# Shaping a minibinder against a GIY-YIG domain-containing protein

The target is a GIY-YIG domain-containing protein from Alphaproteobacteria.

Target sequence: MKDWFVYVLLNGAHIAYTGIALDVEDRLARHNAGEGAKFTRGRGPWRLAHVEGPLSHGDALRREMAIKRDGAFKRALKRSGV

Starting binder: MKLTITLLEGSPNALFTREDNKGEKEEFEIPEEKIKELFALYKKLRKKYSNPDTDEFAKKFSDEVRSKFENQ

Co-folded model of the target and the binder:
Amino acid sequence: MKDWFVYVLLNGAHIAYTGIALDVEDRLARHNAGEGAKFTRGRGPWRLAHVEGPLSHGDALRREMAIKRDGAFKRALKRSGV
Amino acid sequence: MKLTITLLEGSPNALFTREDNKGEKEEFEIPEEKIKELFALYKKLRKKYSNPDTDEFAKKFSDEVRSKFENQ
């Protein structure tokens, strides 16, 4: 079932966070409310820089891992955001 | 269907890209502030279709996105 999205968030300090979610806007709101992940807590506000999907859960996990390892891609996103 | 939304360097806009199962692509810019509305639309239409991978869903979504966001 292809219901997952891979997303990348940026904050004002050039920090990127990559994750997967069934509902990206809900997940973003939870990150910005301090209810998301330990890494994102206290480092907001976060904005949505990139989204990709829908994907199967397995494909979303593979894409998430690939993005986390792709410094050039993340650097390009950081130039567009801040 | 494959959907991509990416912020653009030096712009208040993001690039929306959609590819259907036949490999046909659409690209256009939307204001970043409209991304939330785009996903609200996606969720609403997604409820009407059991499989978002159908060409029917992709066409309906594309038509609505173009109508609501490309020119506004």

All structures and effects on binding here are a prediction model's informed guesses, not measurements.

## The first strand and the loop after it

Step 1. Is L3N, made in the starting binder, affinity-enhancing, affinity-reducing or affinity-neutral?

Prediction: Strongly affinity-reducing, so the starting binder remains the reference, the best design so far. Asparagine keeps this strand position's backbone hydrogen bond with target G53, while binder E32 loses its salt bridge to target R47. The local contact does not explain the drop; leucine's hydrophobic side chain may help seat the strand.

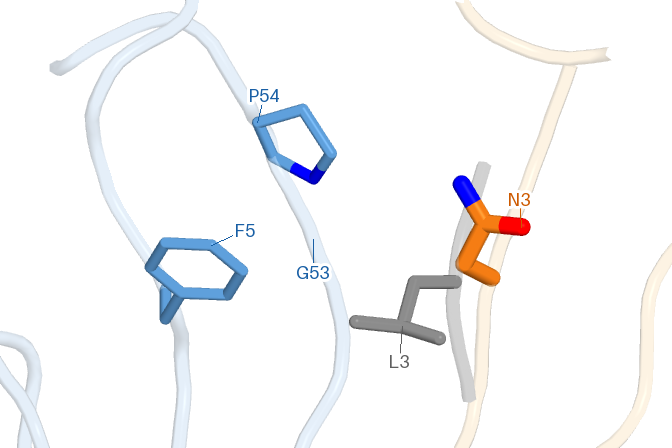
L3N, with the old side chain in gray, the new one in orange, and target F5, G53 and P54 in blue. Throughout, dashed lines are the polar contacts of just the one model drawn; the text goes by what most predictions agree on, which may be fewer bonds.

Step 2. Does L7V/E9D/F39Q/Y42Q make this a weaker binder?

Prediction: Yes, much weaker. In the reference, strand residue L7 rests on target A49, loop residue E9 on target R79 and S80, and helix residues F39 and Y42 on target F5. The variant cannot be placed reliably on the target. Trading two aromatic rings for polar glutamines is a plausible cause, but the four changes cannot be separated.

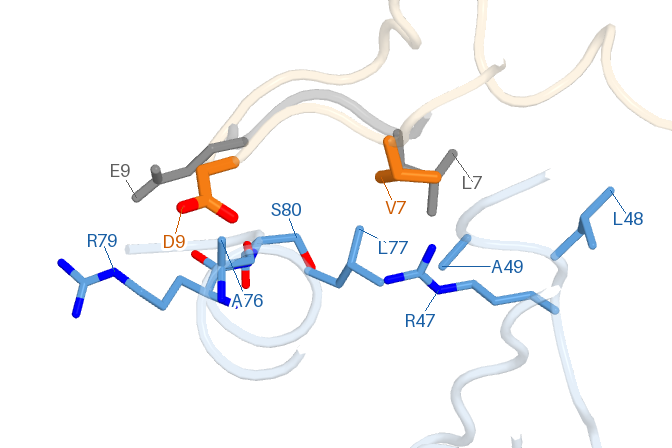
L7V and E9D near target R47, L48, A49, R79 and S80.

Step 3. What is the impact of L3S on binding strength?

Prediction: Binding strength decreases. The backbone bond to target G53 again survives, but binder K36 loses contact with target E25, and binder F39 with target F5. Two polar replacements have now fared poorly, suggesting that leucine contributes something beyond its backbone.

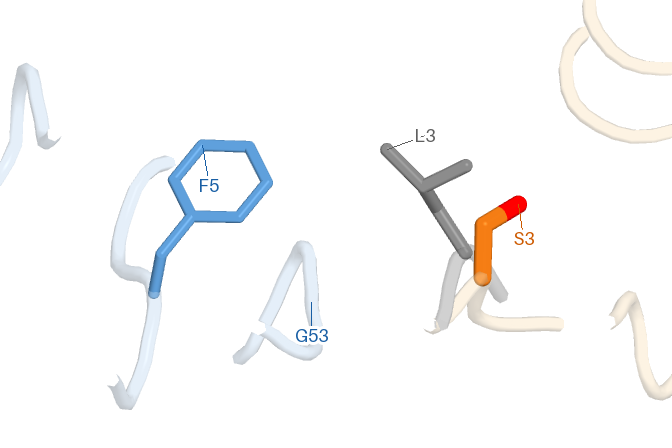
L3S beside target F5 and G53.

Step 4. Does L7F/L8S/E9D/G10N enhance affinity, reduce it or leave it alone?

Prediction: It is roughly affinity-neutral and is not kept. Binder F7 retains the backbone bond to target A49 and lies against L48 too. In the binder's loop, S8 and N10 engage target S80, while D9 takes over the salt bridge to target R47 from E32. This region seems to accept several arrangements.

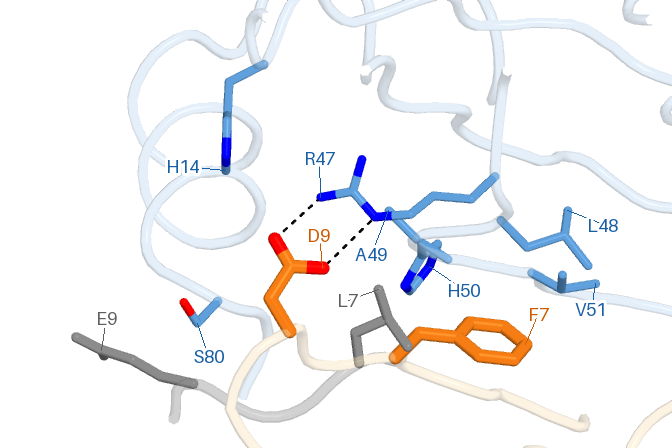
L7F and E9D with target R47, L48, A49 and S80.

Step 5. Does L7P weaken binding?

Prediction: No, binding is about unchanged. Proline has no amide hydrogen to donate, and the position loses its hydrogen bonds to target A49 and S80. Its ring nevertheless sits against target L48 and A49, so nonpolar contact may be enough at this end of the strand.

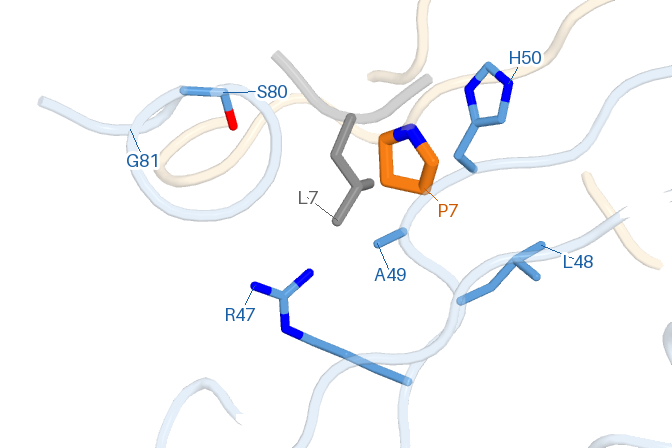
L7P near target L48, A49 and S80.

Step 6. How does T6Q/L8K/E9A/K36Y affect binding strength?

Prediction: Binding strength decreases. Binder Q6 keeps threonine's hydrogen bond to target H50 and reaches L77, while K8 only grazes target S80, as leucine did. Binder A9 gives up target R79, and Y36 still meets target E25. Binder F39 loses target F5 and E25 but gains V24. Disturbed helix packing may contribute, though no single change can be blamed.

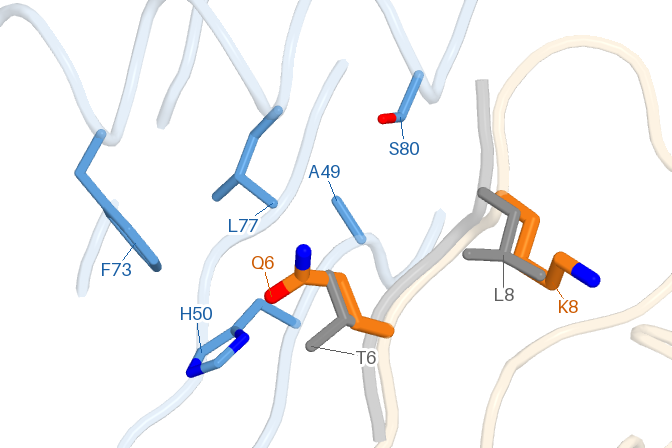
T6Q and L8K with target H50, L77 and S80.

## Charged contacts of the helix and loops

Step 7. Is K2L/E32Q/F39L/D53S affinity-enhancing, affinity-reducing or affinity-neutral?

Prediction: About affinity-neutral. The uncharged Q32 and S53 of the binder give up salt bridges to target R47 and K2, while binder E9 gains one with target R79. Binder L2 settles against target G53 and L55. Binder L39 keeps target E25 and V51 and trades F5 for V24, suggesting that an aliphatic side chain can serve here.

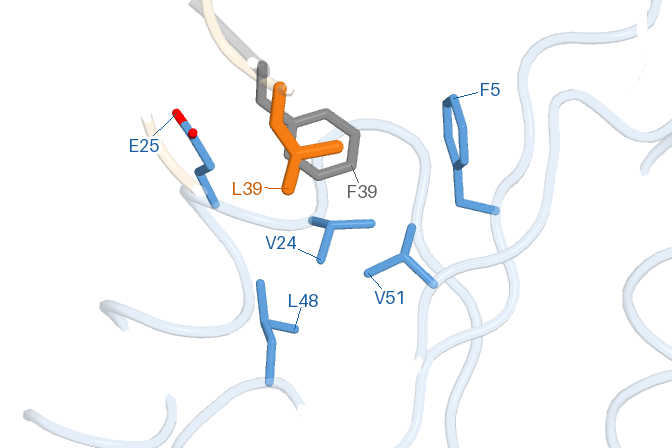
F39L among target F5, V24, E25 and V51.

Step 8. Does M1I/E9M/E32D/K36E make the binder weaker?

Prediction: Yes, weaker. Binder M9 reaches target R47, S80 and G81, but I1 makes no lasting contact and the shorter D32 loses the bridge to target R47. K36E puts a negative charge beside target E25, and binder F39 loses target F5 and V51. Repulsion could be unsettling the helix, although that change is not tested alone.

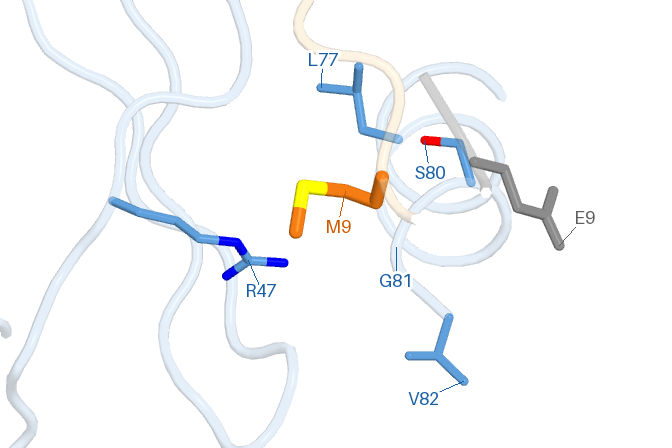
E9M near target R47, S80 and G81, with the old binder laid onto the new pose.

Step 9. What does E32P do to binding strength?

Prediction: Binding strength is essentially unaffected, and the reference stays. Proline removes this helix position's salt bridge with target R47, while binder K2 gains one with target E52. The original bridge appears dispensable, as ion pairs exposed to water often are.

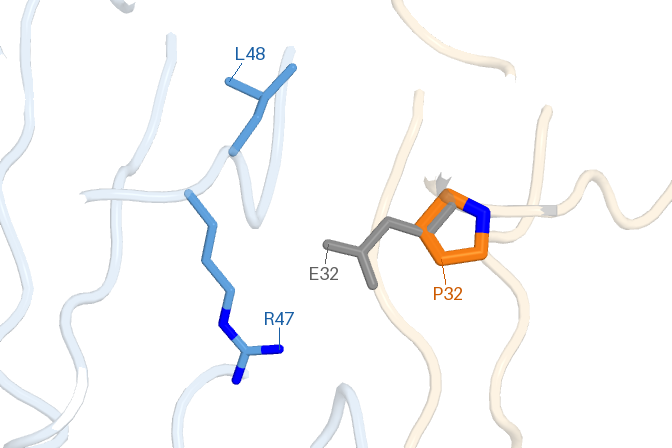
E32P near target R47 and L48.

## The strand along target H50 to G53

Step 10. Does K2T/L3D/T6I/E9H enhance affinity, reduce it or leave it alone?

Prediction: It is strongly affinity-reducing. The binder shifts, so that I6 takes the backbone bond to target G53 once made by L3, and the pairings with target V51 and A49 disappear. Binder D3 forms a salt bridge with target K2, while binder T2 and H9 only brush the surface. The slipped strand alignment probably matters, but which change drives it is unclear.

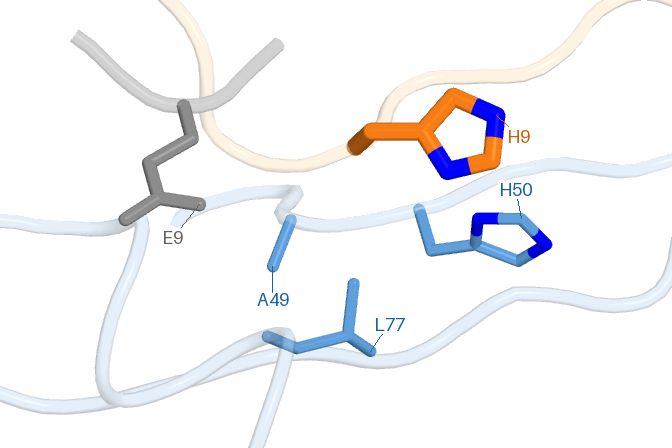
E9H near target A49, H50 and L77, with the old binder laid onto the new pose.

Step 11. Does T4S make this a weaker binder?

Prediction: No, a stronger one, and T4S is carried forward in the new reference. Threonine only skims target H50, V51 and E52, whereas serine sits against E52. Binder K2 also gains contact with target E52, and binder L7 with target L48, though links to target S80 and F5 are lost. Removing threonine's methyl group may let the strand settle more closely.

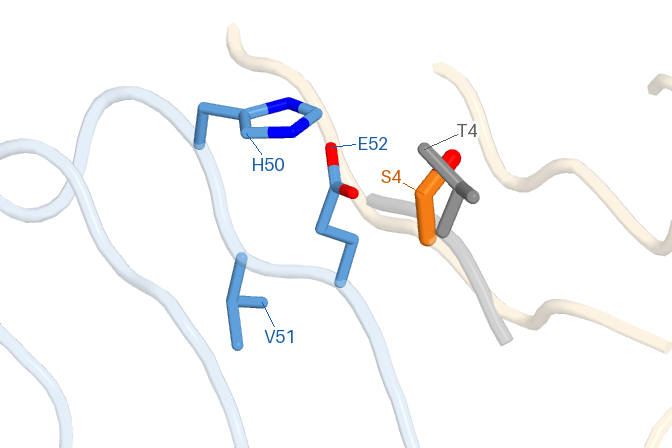
T4S beside target H50, V51 and E52.

Step 12. What is the impact of I5L/E9N/R46H/P52F on the new reference?

Prediction: Binding strength is about the same, and the changes are not kept. Binder L5 pairs with and rests on target V51, as isoleucine does. Binder N9 gains hydrogen bonds to target R47 and G81. Meanwhile, R46H removes a salt bridge to target D3, and P52F a loop contact with target P54. Gains and losses may cancel.

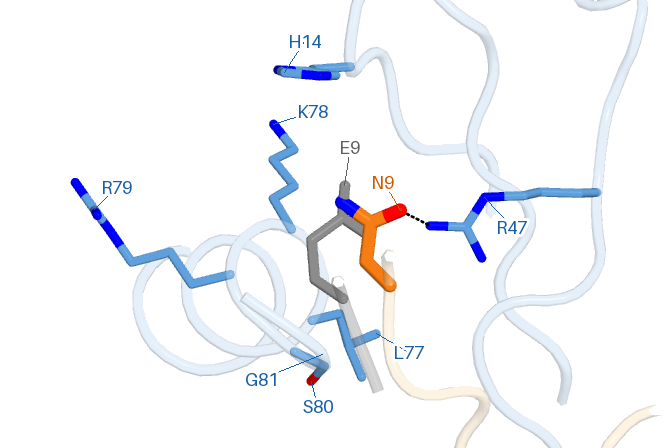
E9N among target R47, R79, S80 and G81.

Step 13. Is T6I affinity-enhancing, affinity-reducing or affinity-neutral?

Prediction: Strongly affinity-reducing. Threonine's hydrogen bond to target H50 gives way to nonpolar contact with target L77. Both side chains branch at the beta carbon and suit a strand, but isoleucine has no hydroxyl. This isolated change points to the polar link with H50 as important.

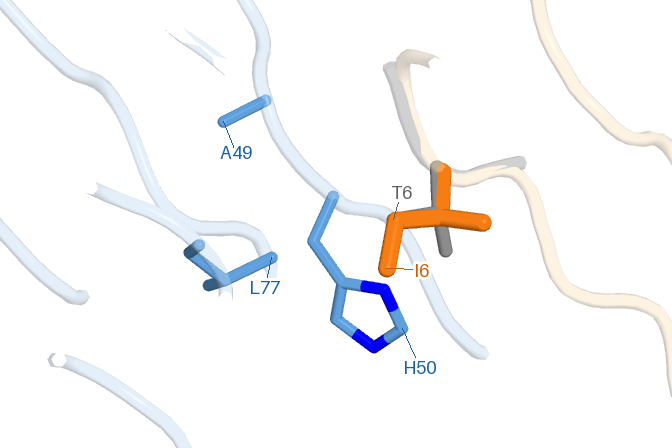
T6I with target A49, H50 and L77.

## The helix and strand side by side

Step 14. Does K36H weaken binding?

Prediction: No, binding is about unchanged, and lysine stays. Histidine lies against target E25, which lysine hardly reaches in this reference, and binder F39 gains contact with target V24. Closer contact at this helix position seems to add little.

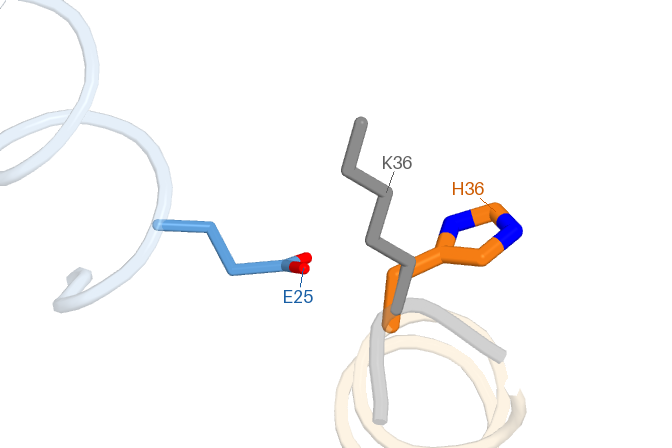
K36H beside target E25.

Step 15. How does K2R/L3Y/S4P/K36R affect binding strength?

Prediction: Binding strength decreases sharply. Binder R2 and R36 gain salt bridges to target E52 and E25, Y3 adds contact with target P54, and P4 still touches target E52. These contacts do not explain the loss. Proline may strain the middle of the paired strand, or tyrosine may fit poorly in leucine's place.

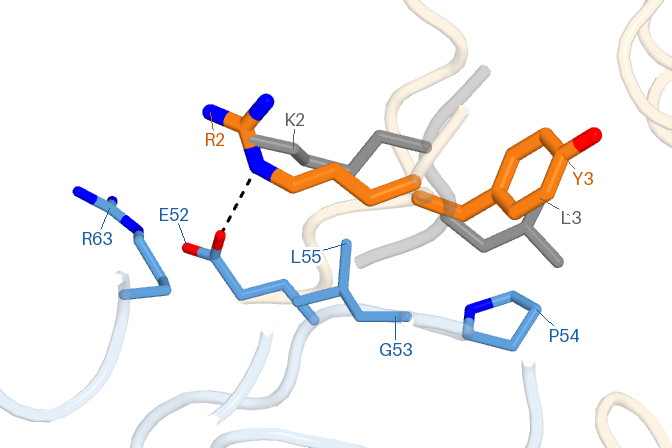
K2R and L3Y near target E52, G53, P54, L55 and R63.

Step 16. Does I5Y enhance affinity, reduce it or leave it alone?

Prediction: It is affinity-reducing. Tyrosine keeps the pairing and packing with target V51 and adds a hydrogen bond involving target H50. However, binder K2 and S4 both lose contact with target E52. The bulky ring may displace the preceding stretch of strand.

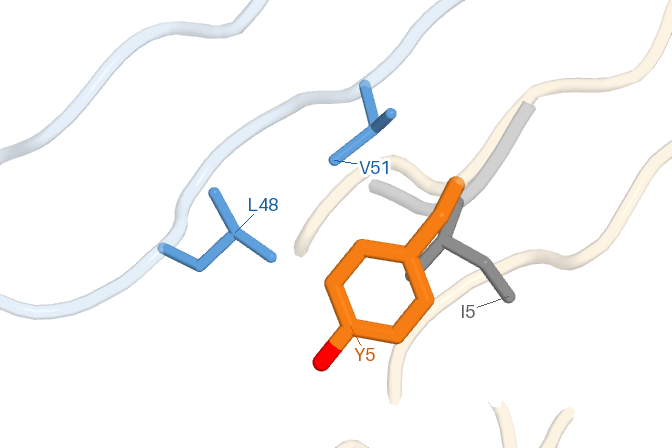
I5Y beside target L48 and V51.

Step 17. Does L3G/I5L/L7E/K36H make the binder weaker?

Prediction: Yes, much weaker. The backbone bonds to target G53, V51 and A49 persist, and binder E7 gains a salt bridge with target R47. Yet the binder shifts, L5 lacks isoleucine's packing against target V51, and H36 scarcely meets target E25. Losing the side chain at position 3 is a reasonable suspect, given steps 1 and 3, but it is not isolated here.

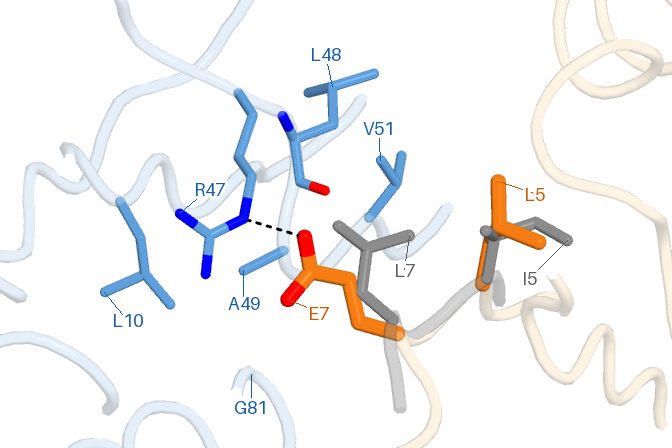
L7E and I5L with target R47, L48, A49 and V51.

Step 18. What does T6S do to binding strength?

Prediction: Binding strength is essentially unaffected, and threonine stays. Serine preserves the hydrogen bond to target H50. Set beside T6I, this suggests that the hydroxyl is the useful part of threonine and its methyl group is optional.

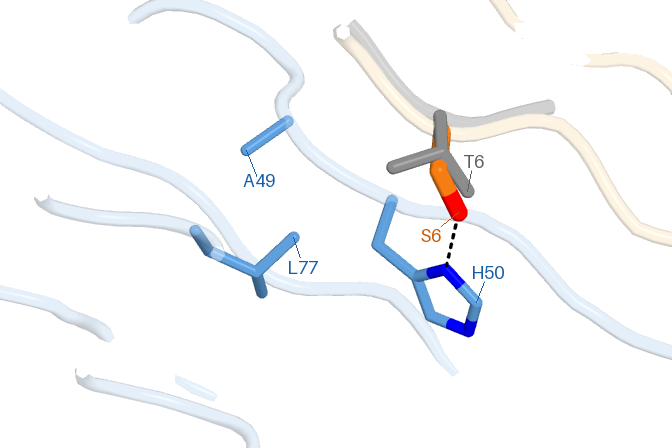
T6S with target A49, H50 and L77.

Step 19. Is I5L/E33S/A40R/Y42F affinity-enhancing, affinity-reducing or affinity-neutral?

Prediction: Affinity-enhancing, and all four changes enter the reference. Binder L5 maintains the contacts with target V51. Binder F42, lacking tyrosine's hydroxyl, lies against target P54 as well as F5. Helix residues S33 and R40, like their predecessors, make no lasting target contact. Binder F39 gains target V24, and binder R46 bonds to the backbone of target K2. Better nonpolar packing by the helix is plausible, but no single change can take the credit.

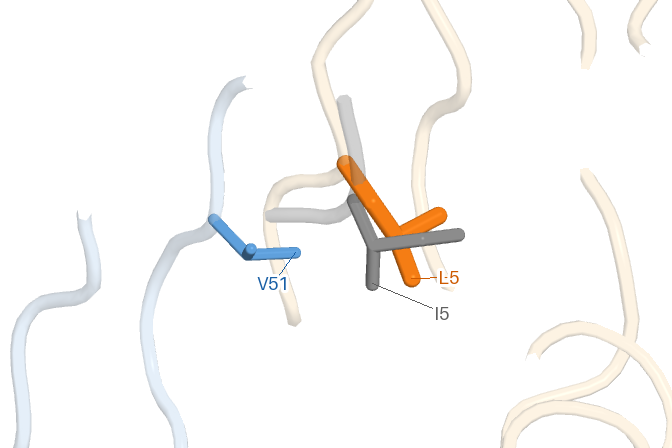
I5L beside target V51.

## The whole interface

The best design carries T4S/I5L/E33S/A40R/Y42F. It is predicted to bind far better than the starting binder, and its interface is modelled with confidence.

Final binder: MKLSLTLLEGSPNALFTREDNKGEKEEFEIPESKIKELFRLFKKLRKKYSNPDTDEFAKKFSDEVRSKFENQ

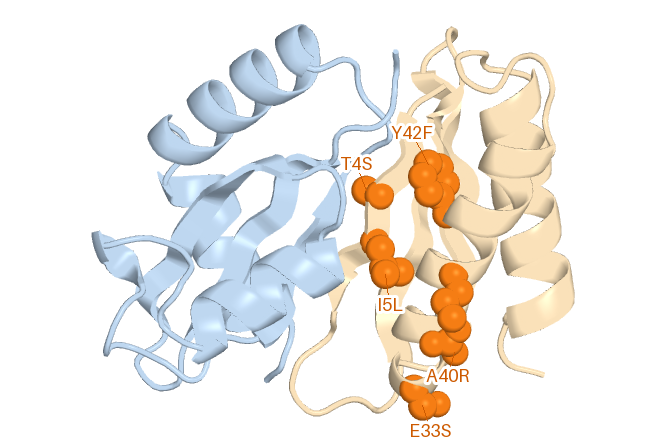
The final complex, with the target in pale blue, the binder in pale orange, and side chains that differ from the start as orange spheres.

The predictions favor a binder strand whose positions 3, 5 and 7 pair with the backbone of target G53, V51 and A49. They prefer leucine at 3, serine at 4, isoleucine or leucine at 5, and threonine or serine at 6 to hydrogen-bond with target H50. Position 7 accepts several nonpolar side chains, and the following loop tolerates varied polar ones.

On the binder's helix, they favor hydrophobic residues at 39, against target V24, E25 and V51, and at 42, against target F5 and P54. Binder K43 and R46 face the acidic target D23 and D3, though neither is tested alone, and the salt bridge from binder E32 appears optional.

The clearest things to avoid in the binder are a small polar residue at 3, a bulky ring at 5, and a side chain at 6 that cannot hydrogen-bond. Combined changes also cast doubt on proline at 4, an acid at 36, and glutamines at 39 and 42. Extra salt bridges alone are no sign of stronger predicted binding.